Biochemist: Which surface of small ribosomal subunit protein cS23 does this 94-residue minibinder cover?

The target is: MNIFIKQNSSTVKRRYPLQKFVLKFLWLEKNLAVTVDQVTNRGNSPITEYFFWPRKDAWEELKDALANKPWISYDESIALLNQTTDVINYWQEDEKKPSLSEAQAKFPNCIFTDKFANCLYEN

The starting design is: EEEEEEEEEEEEELQEYIVEILMIRLLNAALALRMNSRPLEEIREEIEYLRKAINKLLGSGYSKKSKRDLRRLRRALNKVSAVFKRKYRRELNQ

Predicted structure:
């Protein structure tokens, strides 16, 4: 007879806080695009489309998209939006855009890519 | 001569901007397929719009750089279209 005992994840040693959500940016010369994924056990799952900056107000569109997700708290939304603001400012501050590696170093909790083909083939 | 150079530079920046918008729209069409966030008919219309826009710009006076990027985008669009057709075929068989 086999008895399976499920351990509560609270007894497993966790080294880092788990992110529930991750911001992803498409880092282009003339546009920045932003989306949010939900972090799951099986990988990240997209919960919004990509919103463009500066032709459209990506910050406002992201705000509206997050407000429509009842499982996302106000504090979580504000944190995501504040970080989006910081990334937008970093992207547009200078004529020459920072490199992907510089952006990733400055915002380690975000994902950056400049190759939309990689985004198309994820999963 | 200086005015002509500045005008050509502004045209190329606009071309790059437009190509990037098309890239992002194609990415969103692919996401809509994956997320099931839009009716398939709307996604089909977006794909066809993007195909027509890309082909029109490839026949225009756009720069060599912009046309290279547009050809890469067309290849990506063909892959998205293939995913769409497979998904559409499955729904017809339901």
């Amino acid at each position: 007879m086999n008895i399976f005992i499920k351990q509560n994840s609270s007894t497993v040693k966790r080294r880092y806080p788990l992110q529930k959500f991750v911001l992803k940016f498409l880092w282009l010369e003339k546009n920045l695009a932003v989306t949010v994924d939900q972090v799951t056990n099986r990988g990240n799952s997209p919960i919004t489309e990509y919103f463009f900056w500066p032709r459209k107000d990506a910050w406002e569109e992201l705000k509206d998209a997050l407000a429509n997700k009842p499982w996302i708290s106000y504090d979580e939304s504000i944190a995501l939006l504040n970080q989006t603001t910081d990334v937008i400012n970093y992207w547009q501050e200078d004529e020459k855009k920072p490199s992907l590696s510089e952006a990733q170093a400055k915002f380690p909790n975000c994902i950056f890519t400049d190759k939309f083909a990689n985004c198309l083939y994820e999963n | 001569e200086e005015e002509e150079e500045e005008e050509e530079e502004e045209e190329e920046e606009l071309q790059e901007y437009i190509v990037e918008i098309l890239m992002i729209r194609l990415l969103n069409a692919a996401l809509a397929l994956r997320m099931n966030s839009r009716p398939l008919e709307e996604i089909r219309e977006e794909i066809e719009y993007l195909r027509k826009a890309i082909n029109k710009l490839l026949g225009s006076g756009y720069s060599k750089k912009s046309k290279r990027d547009l050809r890469r985008l067309r290849r990506a669009l063909n892959k998205v279209s293939a995913v769409f057709k497979r998904k559409y075929r499955r729904e017809l068989n339901q």

Structural biologist: Binder helix 1 runs from the target loop around Lys30, across Phe52 and Tyr50, to Pro46. Helix 3 meets target Phe116 and Leu120. All structures and outcomes here are computed predictions about the interface, not measurements.

Biochemist: What does E20Q+L27M do?

Structural biologist: Binder Glu20 hydrogen-bonds to the backbone of target Glu29, Lys30 and Asn31, while Leu27 touches target Tyr50 and Cys119. Predicted affinity decreases sharply. Met27 still reaches target Tyr50, but Gln20 loses the backbone bonds. That loss is the likely cause, though neither edit is isolated.

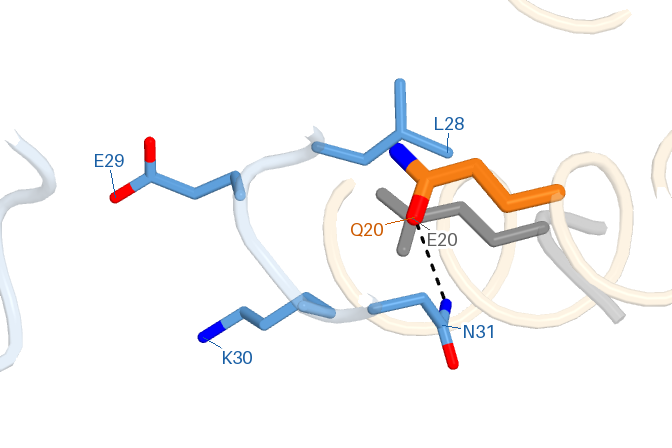
E20Q, with the old side chain gray, the new one orange, and target Leu28 through Asn31 blue. Only one of the repeated predictions is pictured each time, with dashes for its possible hydrogen bonds; only those that persist from model to model count as bonds in the text.

Biochemist: And L27I alone, replacing that leucine beside target Tyr50 and Cys119?

Structural biologist: It is predicted to improve binding, giving the best design so far. Ile27 rests against target Tyr50 and Phe116. A hydrophobic side chain that branches nearer the backbone may fit this aromatic surface better.

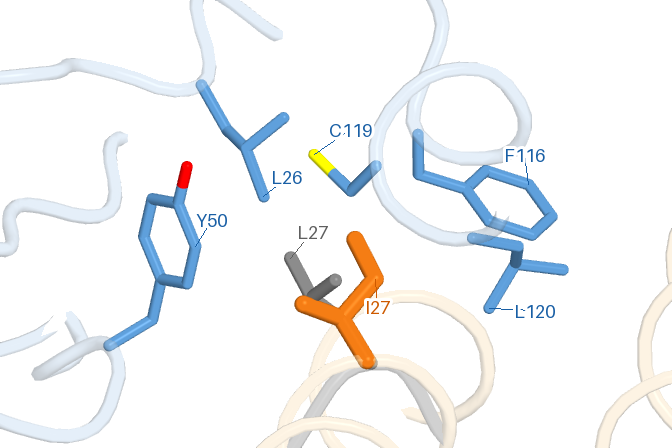
L27I beside target Tyr50, Phe116 and Cys119.

Biochemist: With Ile27 in place, what about E20R, at the glutamate holding the target loop?

Structural biologist: Predicted affinity is far lower. No reliable arrangement of the complex emerges, so the new contacts are unknown. Arginine's side chain cannot accept hydrogen bonds from backbone amides, which plausibly removes an anchor.

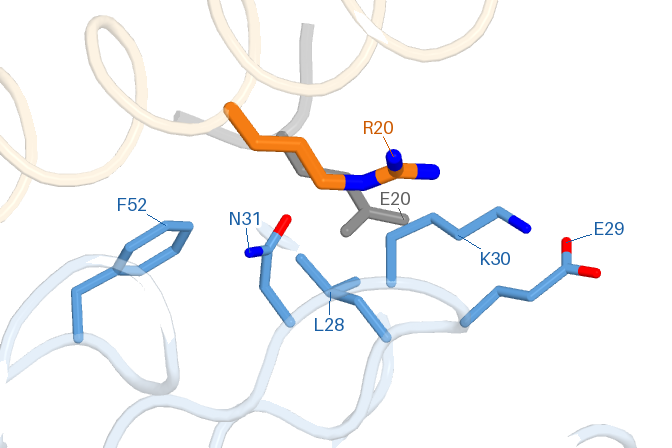
E20R near target Glu29, Lys30 and Asn31.

Biochemist: How does I21H+V80M fare?

Structural biologist: Binder Ile21 lies against target Phe52 and Arg55, and Val80 grazes target Leu120. The pair is predicted to destabilize the complex greatly. The binder shifts, His21 has no stable partner, and Met80 meets target Ile3. Losing hydrophobic cover over target Phe52 may contribute.

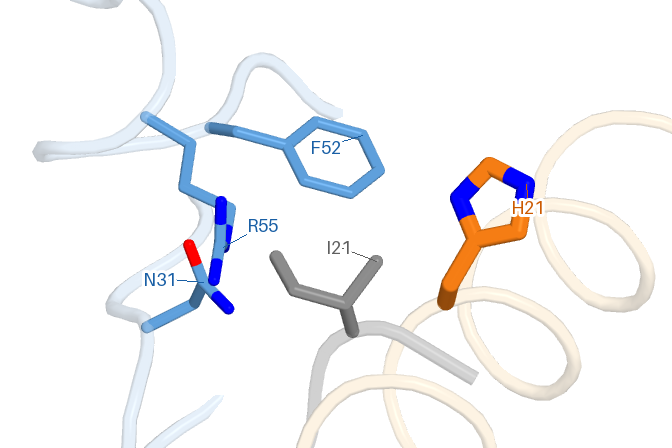
I21H near target Phe52 and Arg55.

Biochemist: What about S66N+K79R, in helix 3?

Structural biologist: Binder Ser66 makes no lasting contact, and Lys79 touches target Tyr121. Predicted affinity increases, and both edits are kept. Neither new residue consistently touches the target. Elsewhere, binder Met23 gains target Leu28 and packing around target Phe116 rearranges, but the contacts offer no clear explanation.

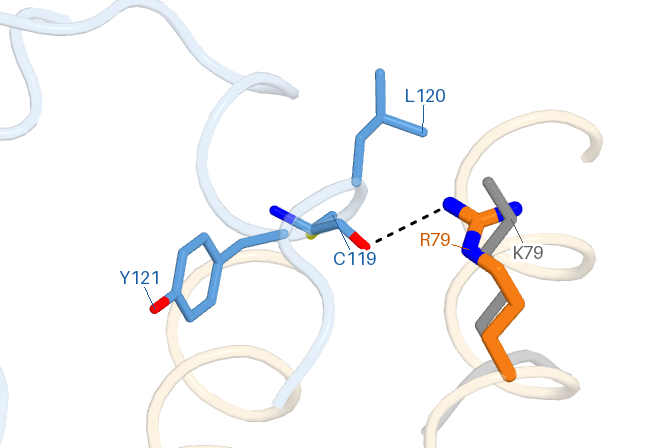
K79R near target Leu120 and Tyr121.

Biochemist: And E13Y+I27M?

Structural biologist: Binder Glu13 forms a salt bridge with target Lys30, and Ile27 now touches target Leu26, Tyr50 and Cys119. This variant is predicted to impair binding. Tyr13 keeps the contact without the charge pairing, while Met27 adds target Leu120. Either the missing bridge or methionine's flexibility could be responsible.

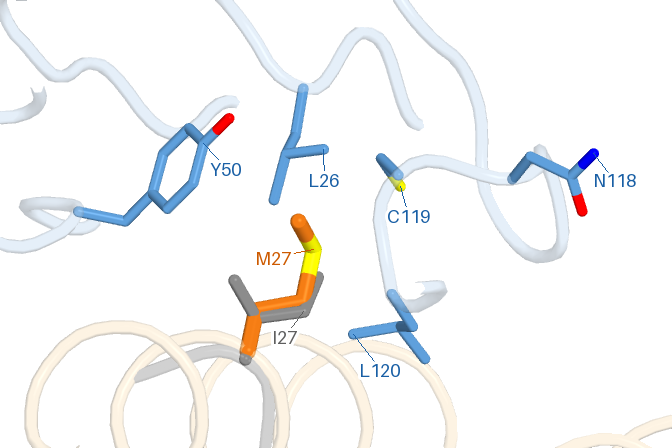
I27M among target Leu26, Tyr50, Cys119 and Leu120.

Biochemist: What happens with N28R+D69W?

Structural biologist: Binder Asn28 hydrogen-bonds to the backbone of target Tyr50, and Asp69 pairs with target Lys115. The edits are predicted to be strongly deleterious, leaving the binder's placement too uncertain to read. Two bulky replacements may disrupt these short polar links.

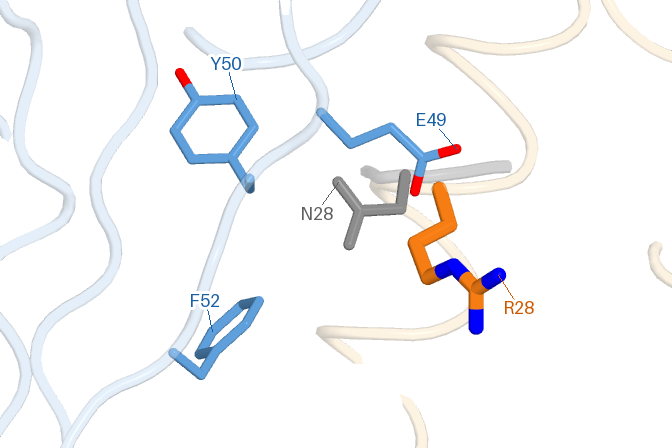
N28R near target Glu49 and Tyr50.

Biochemist: How about M23D+D69Y, which also replaces that aspartate?

Structural biologist: Binder Met23 contacts target Leu28, Lys115 and Phe116. The variant is predicted to be neutral and is not kept. Asp23 hydrogen-bonds to the backbone of target Phe116, and Tyr69 lies against target Lys115 and Ala117. These gains may offset the lost salt bridge and methionine packing.

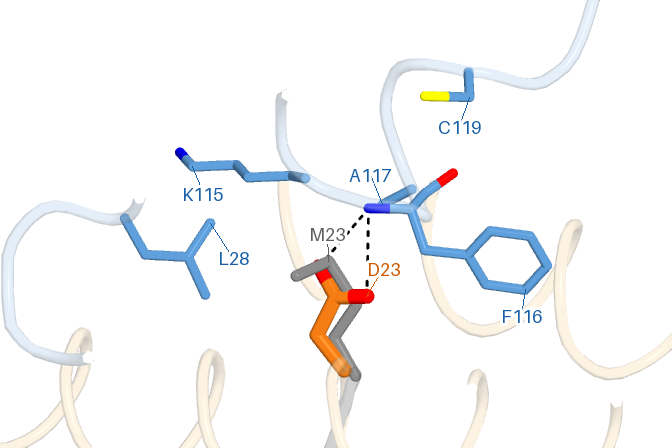
M23D beside target Leu28, Lys115 and Phe116.

Biochemist: And I27T+N28R, changing two neighbours that touch target Tyr50?

Structural biologist: Predicted affinity decreases greatly. The binder moves, with Thr27 meeting target Asn118 and Arg28 bonding to target Thr35 and Thr48. Those contacts probably cannot replace isoleucine's hydrophobic fit and asparagine's backbone bond.

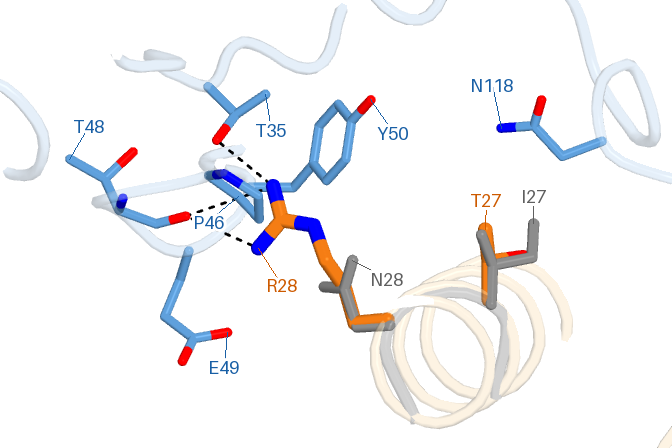
I27T+N28R, with the old binder laid onto the new pose, near target Thr35, Thr48, Tyr50 and Asn118.

Biochemist: What does E20Y+M35T do?

Structural biologist: Binder Glu20 grips the target loop, while Met35 covers target Pro46, Ile47 and Thr48. Predicted affinity is much lower. In a shifted complex, Tyr20 touches target Leu28, Asn31 and Phe52 without the backbone bonds, and Thr35 only brushes target Pro46. The interface may be loosened at both ends.

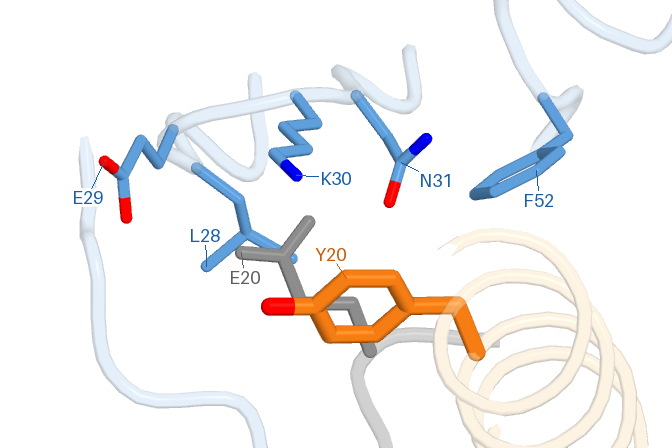
E20Y near target Leu28, Asn31 and Phe52.

Biochemist: And I21Y+A30N+D69W?

Structural biologist: Binder Ile21 touches target Phe52 and Arg55, Ala30 has no regular partner, and Asp69 pairs with target Lys115. Together the edits are predicted to impair binding severely. Tyr21 keeps only target Phe52, Asn30 reaches target Asn123, and Trp69 meets target Lys115 and Phe116 without a salt bridge. Like histidine, tyrosine may be poorly shaped for position 21, though neither appears alone.

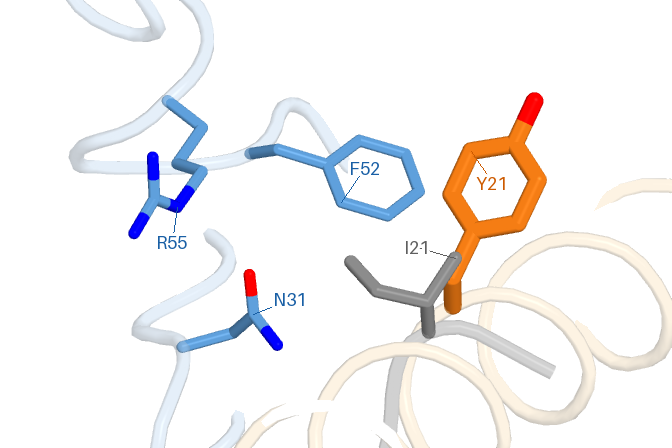
I21Y near target Asn31, Phe52 and Arg55.

Biochemist: What about E2S+Y17F+R79K?

Structural biologist: Of these, only binder Tyr17 has steady contacts, with target Lys30 and Asn31. Predicted affinity is essentially unchanged, so the best design so far stands. Phe17 adds target Arg55 and bonds through its backbone to target Asn31, Lys79 pairs with target Glu122, and Ser2 stays uninvolved. The extra contacts bring no evident benefit.

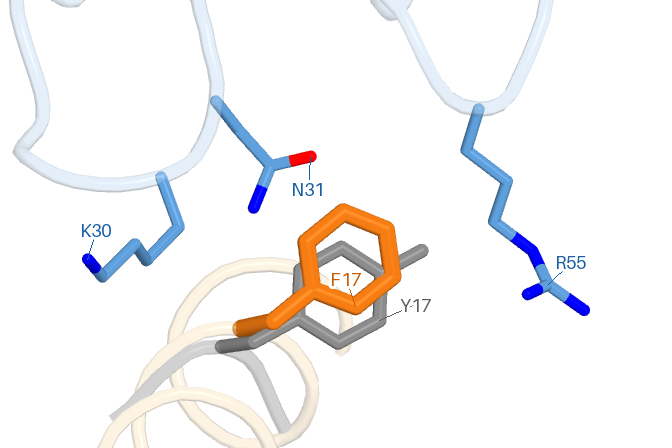
Y17F beside target Lys30, Asn31 and Arg55.

Biochemist: How does E20F+I24L+R72I fare?

Structural biologist: Binder Glu20 holds the loop, Ile24 touches target Leu28, Ala33 and Phe52, and Arg72 touches target Phe116. This variant is predicted to destabilize the complex greatly. The binder slides, Phe20 packs without hydrogen bonds, Leu24 meets target Tyr50 and Phe52, and Ile72 retains target Phe116. The missing glutamate is again the likeliest cause.

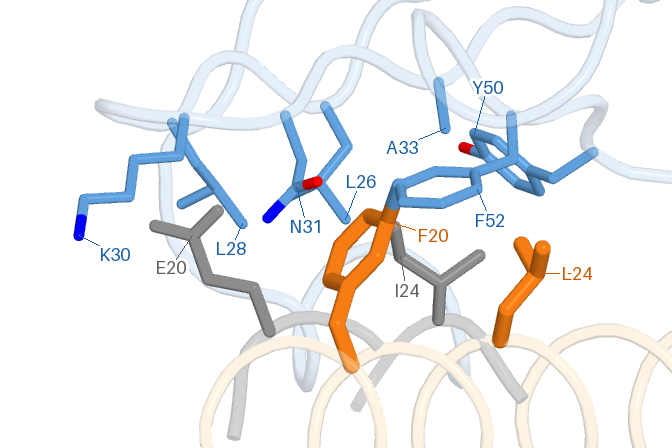
E20F+I24L near target Leu28, Asn31, Tyr50 and Phe52.

Biochemist: And I27L+R72E, where isoleucine touches target Leu26, Tyr50 and Cys119, and arginine touches target Phe116?

Structural biologist: Predicted affinity decreases steeply. Leu27 trades target Leu26 for Phe116 and Leu120, while Glu72 stays against target Phe116. This fits the earlier preference for isoleucine, although the charge reversal may also matter.

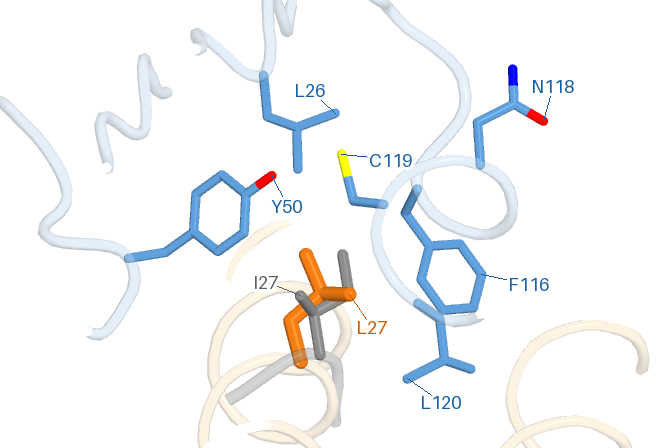
I27L among target Leu26, Tyr50, Phe116 and Leu120.

Biochemist: What happens with E16T+Y17F+A76L?

Structural biologist: Binder Glu16 touches target Glu29 and Lys30, Tyr17 touches target Lys30 and Asn31, and Ala76 has no consistent contact. The combination is predicted to be slightly beneficial and becomes the best design so far. Thr16 keeps the same partners, Phe17 again adds target Arg55 and the backbone bond, and Leu76 reaches target Leu120. Added hydrophobic contact or less negative charge near target Glu29 could help, but their effects cannot be separated.

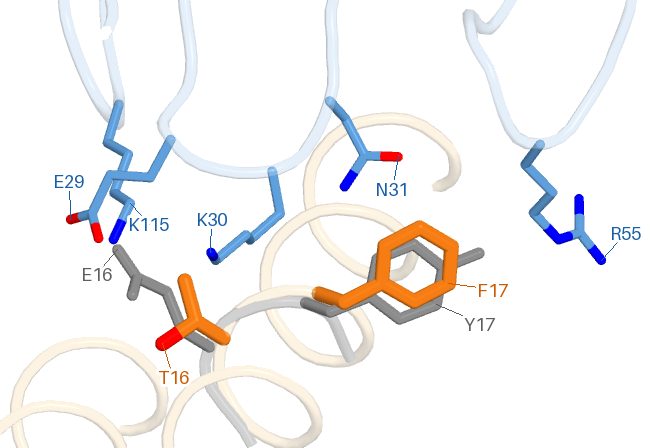
E16T+Y17F near target Glu29, Lys30, Asn31 and Arg55.

Biochemist: And E13Q, at the salt bridge to target Lys30?

Structural biologist: It is predicted to be neutral and is not carried forward. Gln13 hydrogen-bonds to that lysine, suggesting that a polar partner can stand in for a charged one.

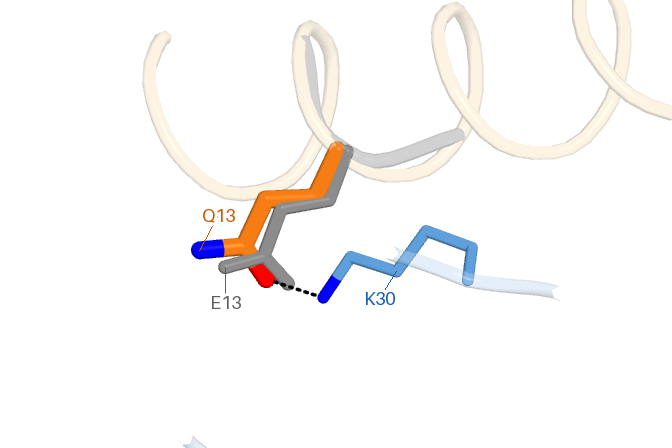
E13Q beside target Lys30.

Biochemist: Which design is best overall?

Structural biologist: The one carrying E16T+Y17F+L27I+S66N+A76L+K79R. Its predicted affinity is far higher than the starting design's, and its interface is modelled with confidence.

Its sequence is: EEEEEEEEEEEEELQTFIVEILMIRLINAALALRMNSRPLEEIREEIEYLRKAINKLLGSGYSKKNKRDLRRLRRLLNRVSAVFKRKYRRELNQ

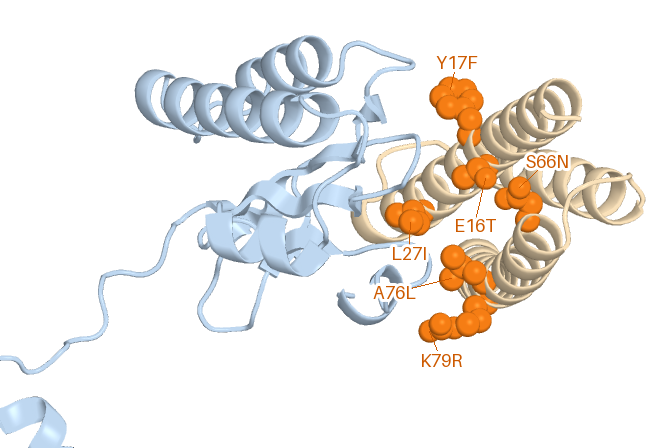
The final complex, with the target pale blue, the binder pale orange, and side chains that differ from the start as orange spheres.

Biochemist: So what does this target want from a binder?

Structural biologist: The predictions favor a helix with hydrophobic packing between polar anchors. The best-supported choices are binder Glu20, bonding to the backbone of target Glu29 through Asn31, and Ile27 against target Tyr50. Combined edits suggest also keeping binder Asn28 for its backbone bond, Ile21 and Ile24 over target Phe52, and Met35 near target Pro46. On helix 3, Leu76 against target Leu120 may help a little.

There is more freedom at binder position 13, which accepts glutamate or glutamine, and apparently at 17, with tyrosine or phenylalanine. The predictions argue against replacing Glu20 and, more tentatively, against rings at 21, threonine or methionine at 27, and arginine at 28.